# Binder design against a DUF4251 domain-containing protein from Bacteroidota

The most distinctive feature of this site is a phenylalanine exposed on a target loop, a broad apolar ring in otherwise polar, largely acidic surroundings. It belongs to a DUF4251 domain-containing protein from Bacteroidota, and the binder is a 75-residue minibinder. Structures and outcomes alike are computed, not measured: each change in binding is inferred from a modelled complex and the scores of its interface.

Target sequence: MKFLITLLFVMPICAFAQDCSFKKVKDQFSQEPKITSGFVPFNSSKLNIEADAKEIHFLFVLGNTGEMKCFEDGSTLQIAFEGTNTKAFLRNTGSMNCDGYFDVSFKNTPTTTSYLNRMTTHKIKSLVFTGNNKAVTTITLSDDQKELFKQLATCIATESKTLIK

Starting binder sequence: QSNFAYYKNPALMRFEKPRMKRKLAETMAELAKAGGKDPKLKKKIELQQENLFEFILDLRKKEKEEEKKKKKKKQ

Predicted complex (target, then binder):
């Protein structure tokens, strides 16, 4: 006659919102709100994700495991996914540099843009960066990194919508 | 937070410079839509222009320091 009721009241089954660790800050330049992940390591590289009311940026900082390559406006990122043969093809939206920095930009819209949406629904298998002189850097993600990237994309696609006016 | 990172990292500063220019242009367009007379938008533009110029100066300083370190390393 004890214990029949207690657990049923204590555990409401809610759809869990993913807890995103992104920080909401004020951009000192624009005075507008933005969301940032900070730098997240993966392999010898790191990723910083930021969003404002208009744009979402993925900044890749490629580690130097030997020779660092330069990137410019014509430099490209090819993303291969699990569960589909279609690849994403993105151009560097950052400035020219020889420090391994590569930025991609997506519009921040109420409907998530096509390539960003694919990153929320599919795991990334690999990243292929093509820089100056057609130099190629290939990064194959581990299973944990595939989950991490999908989680980060889902978080920024959801949280960035709160910035839209 | 992200601004502190920019002051220490020339690559992030080079990445942000075009975005800052676009945001200034957006605020100028807002002022034009408001008839050119909104004192709040005028003040915002002045602040953004000052911040952009300070940012560009800081970036050039850091790029000079980066070049000096590369030359000392090769010696």
């Amino acid at each position: 006659m004890k214990f029949l009721i207690t657990l049923l009241f204590v555990m409401p089954i809610c759809a869990f919102a993913q807890d995103c660790s992104f920080k909401k800050v004020k951009d000192q330049f624009s005075q507008e709100p933005k969301i940032t992940s900070g730098f997240v390591p993966f392999n010898s590289s790191k990723l910083n994700i930021e969003a404002d009311a208009k744009e979402i940026h993925f900044l890749f900082v490629l580690g130097n495991t030997g020779e660092m390559k330069c990137f410019e406006d014509g430099s490209t990122l090819q993303i291969a996914f699990e569960g589909t043969n279609t690849k994403a093809f993105l151009r560097n939206t950052g400035s020219m540099n020889c420090d391994g920095y590569f930025d991609v930009s997506f519009k921040n819209t109420p409907t998530t843009t096509s390539y960003l949406n694919r990153m929320t629904t599919h795991k990334i298998k690999s990243l292929v960066f093509t820089g100056n002189n057609k130099a190629v850097t290939t990064i194959t993600l581990s299973d944990d990194q595939k989950e991490l990237f999908k989680q980060l994309a889902t978080c920024i696609a959801t949280e960035s919508k709160t910035l839209i006016k | 937070q992200s601004n502190f990172a920019y002051y220490k990292n020339p690559a992030l500063m080079r990445f942000e410079k075009p975005r800052m220019k676009r945001k200034l242009a957006e605020t100028m367009a807002e002022l034009a839509k408001a008839g050119g007379k909104d004192p709040k938008l005028k003040k915002k533009i002045e602040l953004q222009q000052e911040n952009l110029f300070e940012f560009i100066l800081d970036l050039r300083k850091k790029e000079k320091e980066e070049e000096k370190k590369k030359k000392k390393k090769k010696q």

The phenylalanine is F29 of the target. In the starting model, the binder's M20 and K23 (helix 1) and Q48, N51 and L52 (helix 2) all lie against it. Around it, binder bases meet target acids: K23 pairs with D52, R22 with E55, R14 with D99 and K44 with E32. Further along helix 1, L12 rests on F39, A11 on Y101, and F15 on G94 and D103. Each round below is compared with the parent sequence, the best design so far.

1. M20N — predicted effect: neutral for binding. M20 sits on helix 1 and covers the target's F29 with a flexible apolar side chain. N20, shorter and polar, has no lasting contact with the target, and the modelled pose differs from the parent's. The contacts alone do not explain why losing this one costs nothing. The parent sequence stays as it was, with M20.

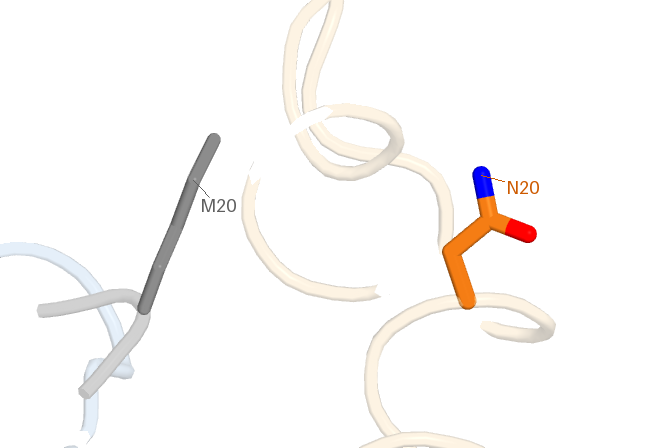
M20N, with the old side chain in gray and the new one in orange; no target residue (blue) is close enough to be drawn. In every panel, a dashed line is a polar contact in that particular model; the discussion ignores those that don't recur across predictions.

2. Modeling suggests that, upon F15R/L52I, the binder loses affinity for the target. F15, on helix 1, rests against the target's G94 and D103; L52, on helix 2, rests against F29. The model places neither new side chain reliably. Putting a charge where an apolar ring lay beside G94 is a plausible cost, but L52I changes too, so the blame cannot be assigned. Neither replacement is kept.

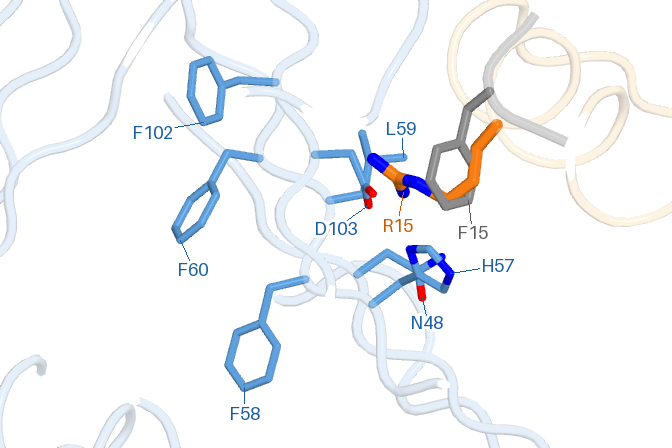
F15R laid onto the earlier design's pose, near the target's H57, L59 and D103.

3. Consider Y6R/F15L/Q48E next: the combination is predicted to hurt binding. In the parent sequence Y6 makes only slight contact with the target's E50, F15 lies on G94 and D103, and Q48 lies on F29. No dependable pose emerges for the variant. A new negative charge at position 48, beside the apolar F29, probably suits the site poorly, though the three changes are not separated. All three are dropped.

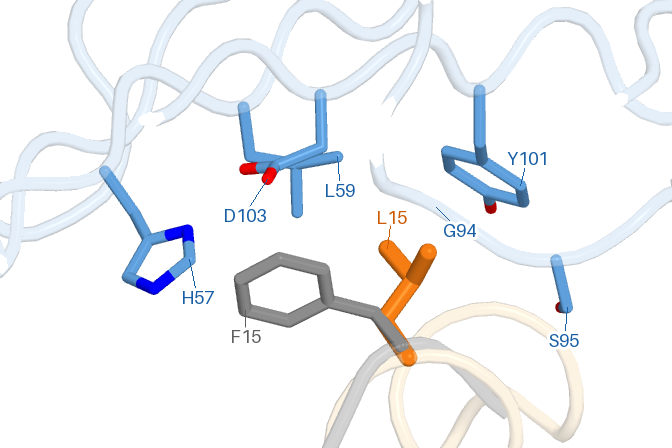
F15L laid onto the earlier design's pose, near the target's G94, Y101 and D103.

4. F15I/P18G — predicted effect: favorable for binding. I15 keeps the contact with the target's G94 but gives up D103, while position 18 touches nothing before or after. The gains lie elsewhere: N9 hydrogen-bonds to D99 and packs against Y101, and the backbone of A11 hydrogen-bonds to S95. These added contacts may account for the improvement, but neither replacement can be credited alone. Both enter the parent sequence.

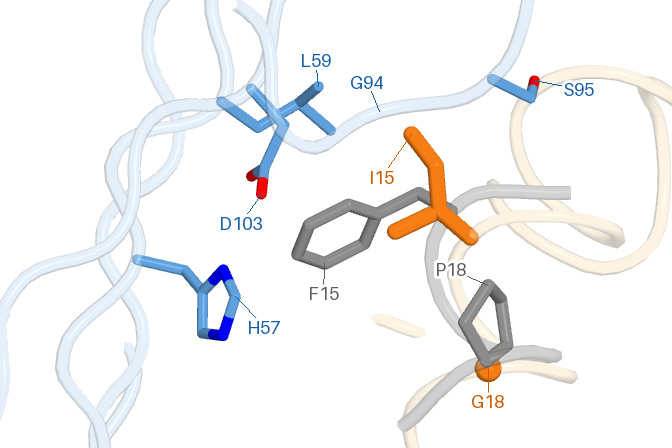
F15I and P18G, with the target's G94, S95 and D103 among the residues drawn.

5. Modeling suggests that, upon A11V/R14Y, the binder loses much of its affinity for the target. In the parent sequence A11 packs against the target's N97 and Y101, and its backbone hydrogen-bonds to S95. R14 lies on S95, and its side chain hydrogen-bonds to the backbone of M96. The variant has no trustworthy pose. Valine's extra bulk in a close-packed spot is one likely problem, the loss of arginine's charge and polarity another. Neither replacement is carried forward.

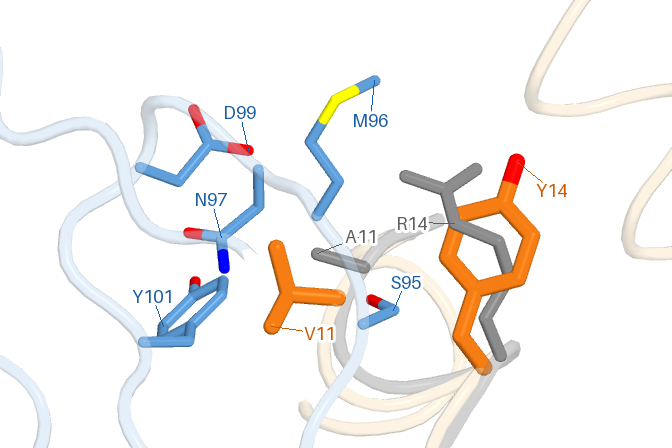
A11V and R14Y laid onto the earlier design's pose, near the target's S95, M96, N97 and Y101.

6. Now take L12E/M20N/Q48I: together they are predicted to help binding greatly. E12 keeps L12's contact with the target's Y101 and adds F39; N20 still covers F29, as M20 did; I48 moves from F29 to S30. The pose shifts, bringing F4 onto Q28 and F29 and giving Y6 a hydrogen bond to Q28. In exchange, N9 loses its bond to D99, A11 its backbone bond to S95, and R14 its packing on S95. The closer grip around Q28 and F29 may explain the gain, but no single replacement earns the credit. All three join the parent sequence.

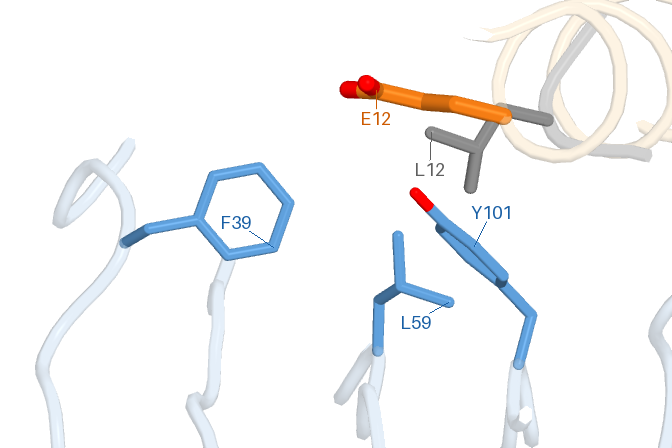
L12E, with the target's F39, L59 and Y101.

7. K23E — predicted effect: strongly unfavorable for binding. K23, on helix 1, forms salt bridges with two target acids, D27 and D52. Glutamate reverses the charge, so attraction should become repulsion, and the model finds no reliable pose. Because this is the only change, the result bears directly on position 23. K23 stays.

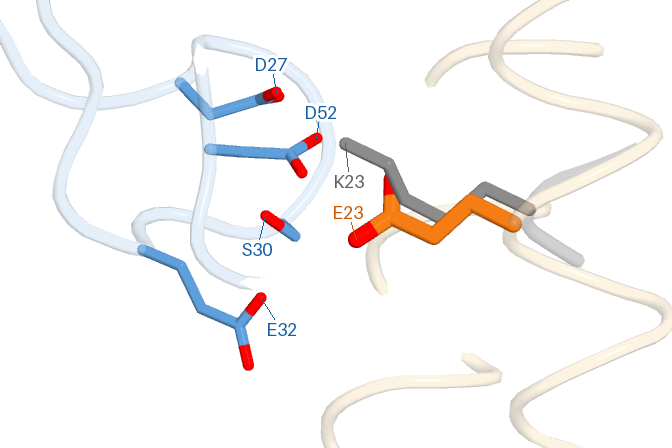
K23E laid onto the earlier design's pose, near the target's D27, S30, E32 and D52.

8. Modeling suggests that, upon A11L/E12Q/E16P, the binder loses much of its affinity for the target. A11 packs on the target's D99 and Y101, E12 on F39 and Y101, and E16 on F29, although E16 also sits uncomfortably near the like-charged E50. None of the new side chains is placed with confidence. Proline tends to break a helix, so E16P is a strong suspect, but leucine's bulk at position 11 may contribute. The parent sequence is unchanged.

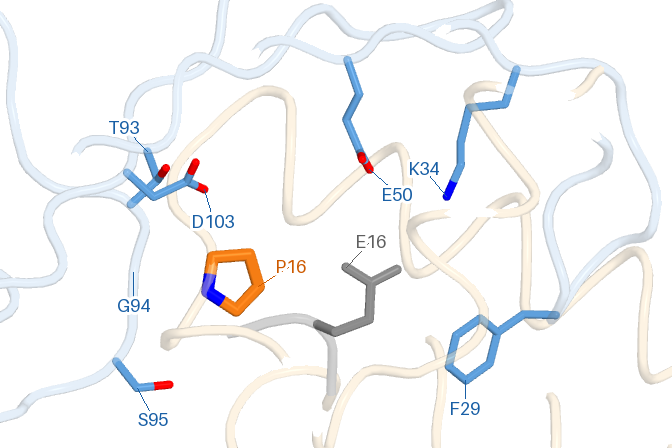
E16P laid onto the earlier design's pose, near the target's F29, K34, E50 and D103.

9. R14K/I15M/N20L comes next, and it is predicted to hurt binding badly. R14 now only grazes the target's S95, I15 packs on Y101 and D103, and N20 lies on F29. The replacements look mild: lysine keeps the positive charge, methionine stays apolar, and leucine offers F29 an apolar partner. Still, the variant has no dependable pose, and the contacts do not say which change is responsible. None is kept.

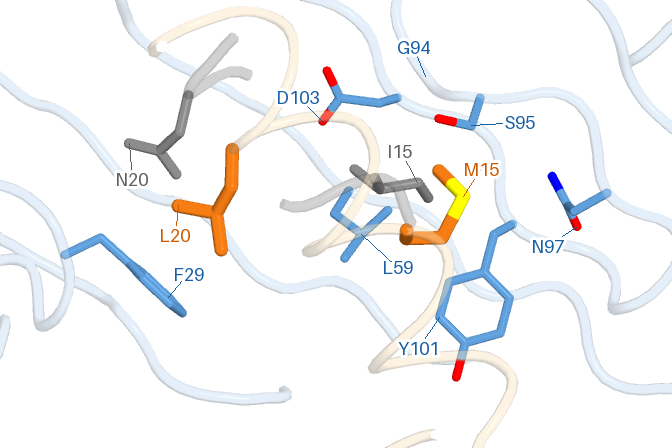
I15M and N20L, with the target's F29, G94, Y101 and D103 among the residues drawn.

10. A11P/R22N/E30P — predicted effect: strongly unfavorable for binding. All three positions lie on helix 1. A11 packs on the target's D99 and Y101, R22 forms a salt bridge with E55, and E30 forms one with K54. The replacements remove both charged partners and put two prolines into the helix, and no confident placement results. Either kind of damage could account for the drop. The parent sequence keeps A11, R22 and E30.

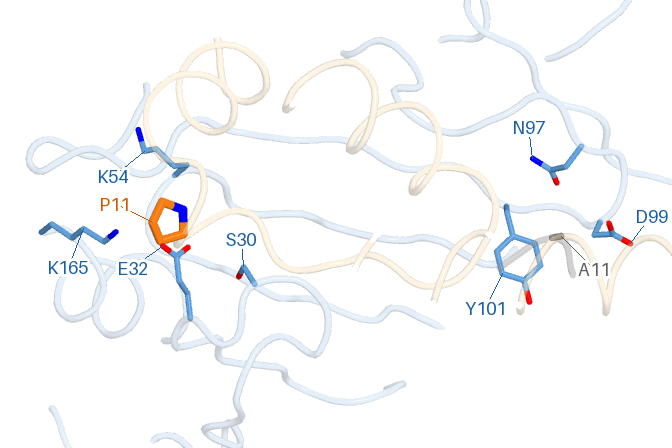
A11P laid onto the earlier design's pose, near the target's N97, D99 and Y101.

11. Modeling suggests that, upon N3Q, the binder gains affinity for the target. N3, in the leading loop, makes only slight contact with the target's Q28. With Q3 in place, the binder's backbone at this position hydrogen-bonds to Q28. That added bond probably underlies the gain; the longer side chain does not make it directly. N3Q is the only change, and it enters the parent sequence.

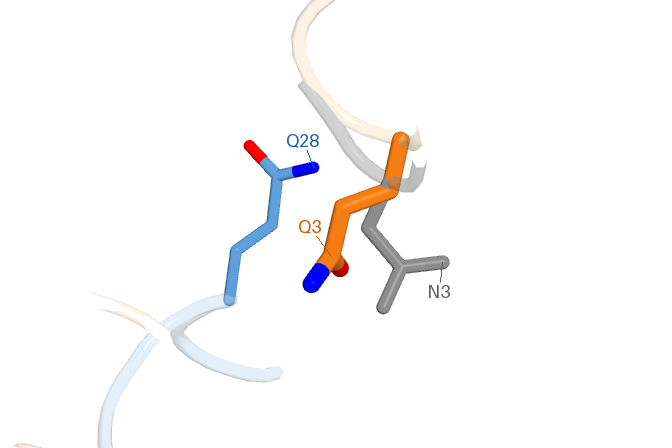
N3Q, with the target's Q28.

12. Turn now to F55M, which is predicted to hurt binding badly. F55, on helix 2, lies against the target's F29, and M55 still does. Around it, however, E16 loses its packing on F29, and I48 loses a backbone-to-backbone hydrogen bond with F29. Methionine is apolar but not aromatic, so it may be a poorer partner for the target's ring. F55 stays.

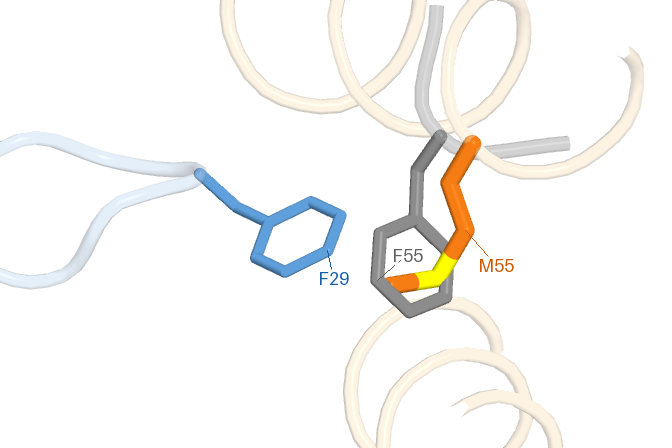
F55M, with the target's F29.

13. N9F/K33A/E46D — predicted effect: neutral for binding. N9, in the loop before helix 1, packs on the target's Y101, whereas F9 scarcely reaches it. K33 and E46 have no lasting target contact, and neither do their replacements. The weakened contact at position 9 seems to carry little penalty here, unless another change offsets it. The parent sequence is retained.

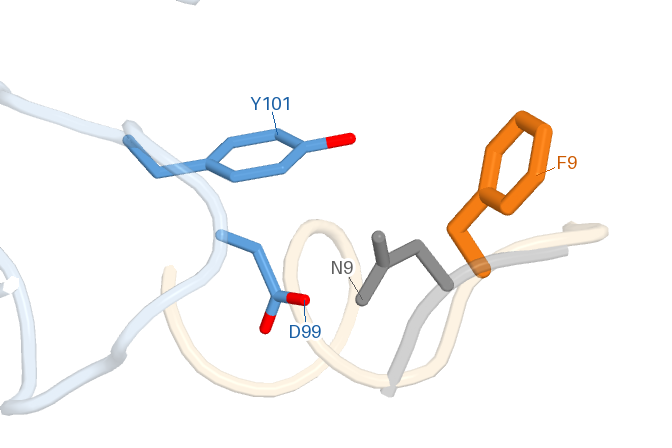
N9F, with the target's D99 and Y101.

14. Modeling suggests that, upon Y6G, the binder retains its affinity for the target. Y6, in the leading loop, packs on the target's Q28 and hydrogen-bonds to it. Glycine has no side chain to do either, and G6 makes no lasting contact. The contacts alone would suggest a loss, so they do not explain this result. With no gain to justify the change, Y6 remains.

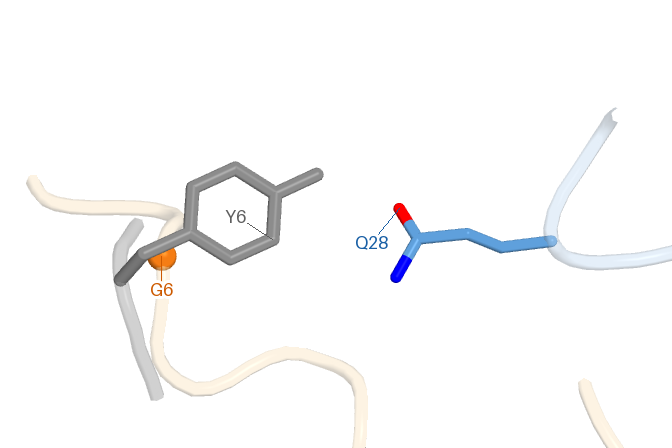
Y6G, with the target's Q28.

15. As for M28K/K33A/F53A, the set is predicted to hurt binding badly. None of the three binder residues steadily touches the target, yet the variant has no reliable pose. K33A was tolerated in round 13, which shifts suspicion to the other two. F53 is large and apolar, so it may help hold the binder's own helices together, but M28K is not ruled out. All three are discarded.

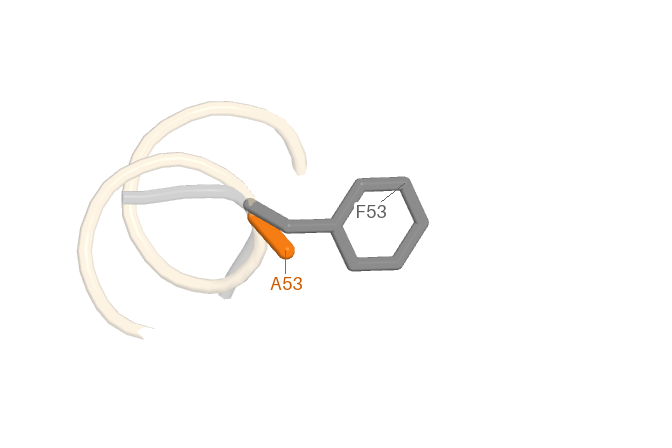
F53A laid onto the earlier design's pose; no target residue is close enough to be drawn.

16. N9F/Q49E — predicted effect: strongly unfavorable for binding. F9 again only brushes the target's Y101, where N9 packs against it, and position 49 on helix 2 has no lasting target contact before or after. N9F was tolerated in round 13 in other company, which points towards Q49E without proving it. The contacts do not account for so large a drop. Both replacements are left out.

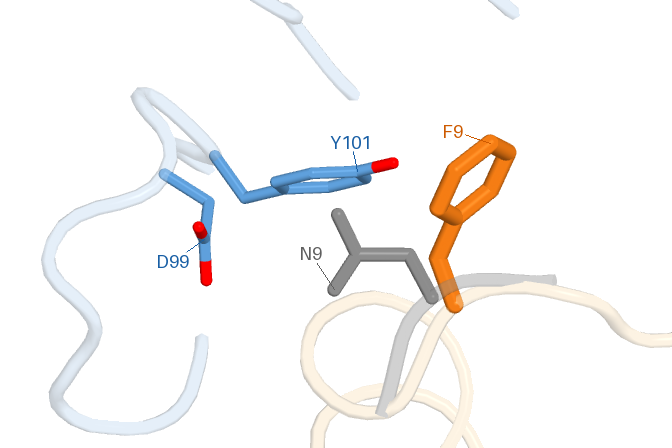
N9F, with the target's D99 and Y101.

17. Modeling suggests that, upon E50A, the binder retains its affinity for the target. This E50 is the binder's, on helix 2, not the target residue of the same name. Neither glutamate nor alanine has a lasting target contact, which fits the absence of an effect. The parent sequence keeps E50.

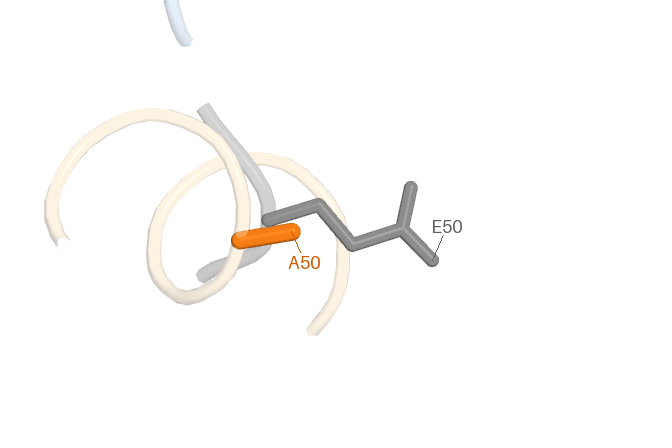
E50A on the binder; no target residue is close enough to be drawn.

The best design overall is therefore the parent sequence as it stands after round 11, carrying N3Q, L12E, F15I, P18G, M20N and Q48I. It is predicted to bind far better than the starting design.

Final binder sequence: QSQFAYYKNPAEMRIEKGRNKRKLAETMAELAKAGGKDPKLKKKIELIQENLFEFILDLRKKEKEEEKKKKKKKQ

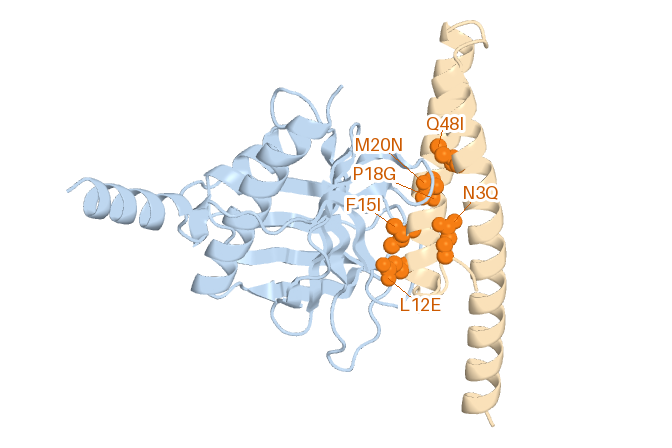
The whole final complex, with the target in pale blue, the binder in pale orange, and the side chains that differ from the start as orange spheres.

What the predictions favor, above all, is a close cover over the target's F29. In the final model F4, E16, N20, N51, L52 and F55 all pack against it. The clearest evidence is at position 55, where an aromatic ring is preferred and methionine alone is costly. Position 20 accepts asparagine; leucine there was tried only in a failed combination. At position 48, isoleucine belongs to a successful set and glutamate to an unsuccessful one, which hints at an apolar preference.

The second need is charge that matches the target. Position 23 should be positive, facing D27 and D52, and a negative residue there is to be avoided. R19 faces E50 and D103, K44 faces E32, and E30 faces K54, so these pairings are worth keeping, though less directly tested.

Along helix 1, position 11 appears to need a small residue: valine, leucine and proline all appear only in combinations that fared far worse. Position 15 sits well as isoleucine, while arginine, leucine and methionine each came with other changes in poorer designs. Prolines within the helix are best avoided. In the leading loop, Q3 is favored for its backbone bond to Q28, whereas Y6 seems dispensable. Finally, residues that never touch the target still deserve care, since changes at positions 28, 53 and 49 accompany large predicted losses.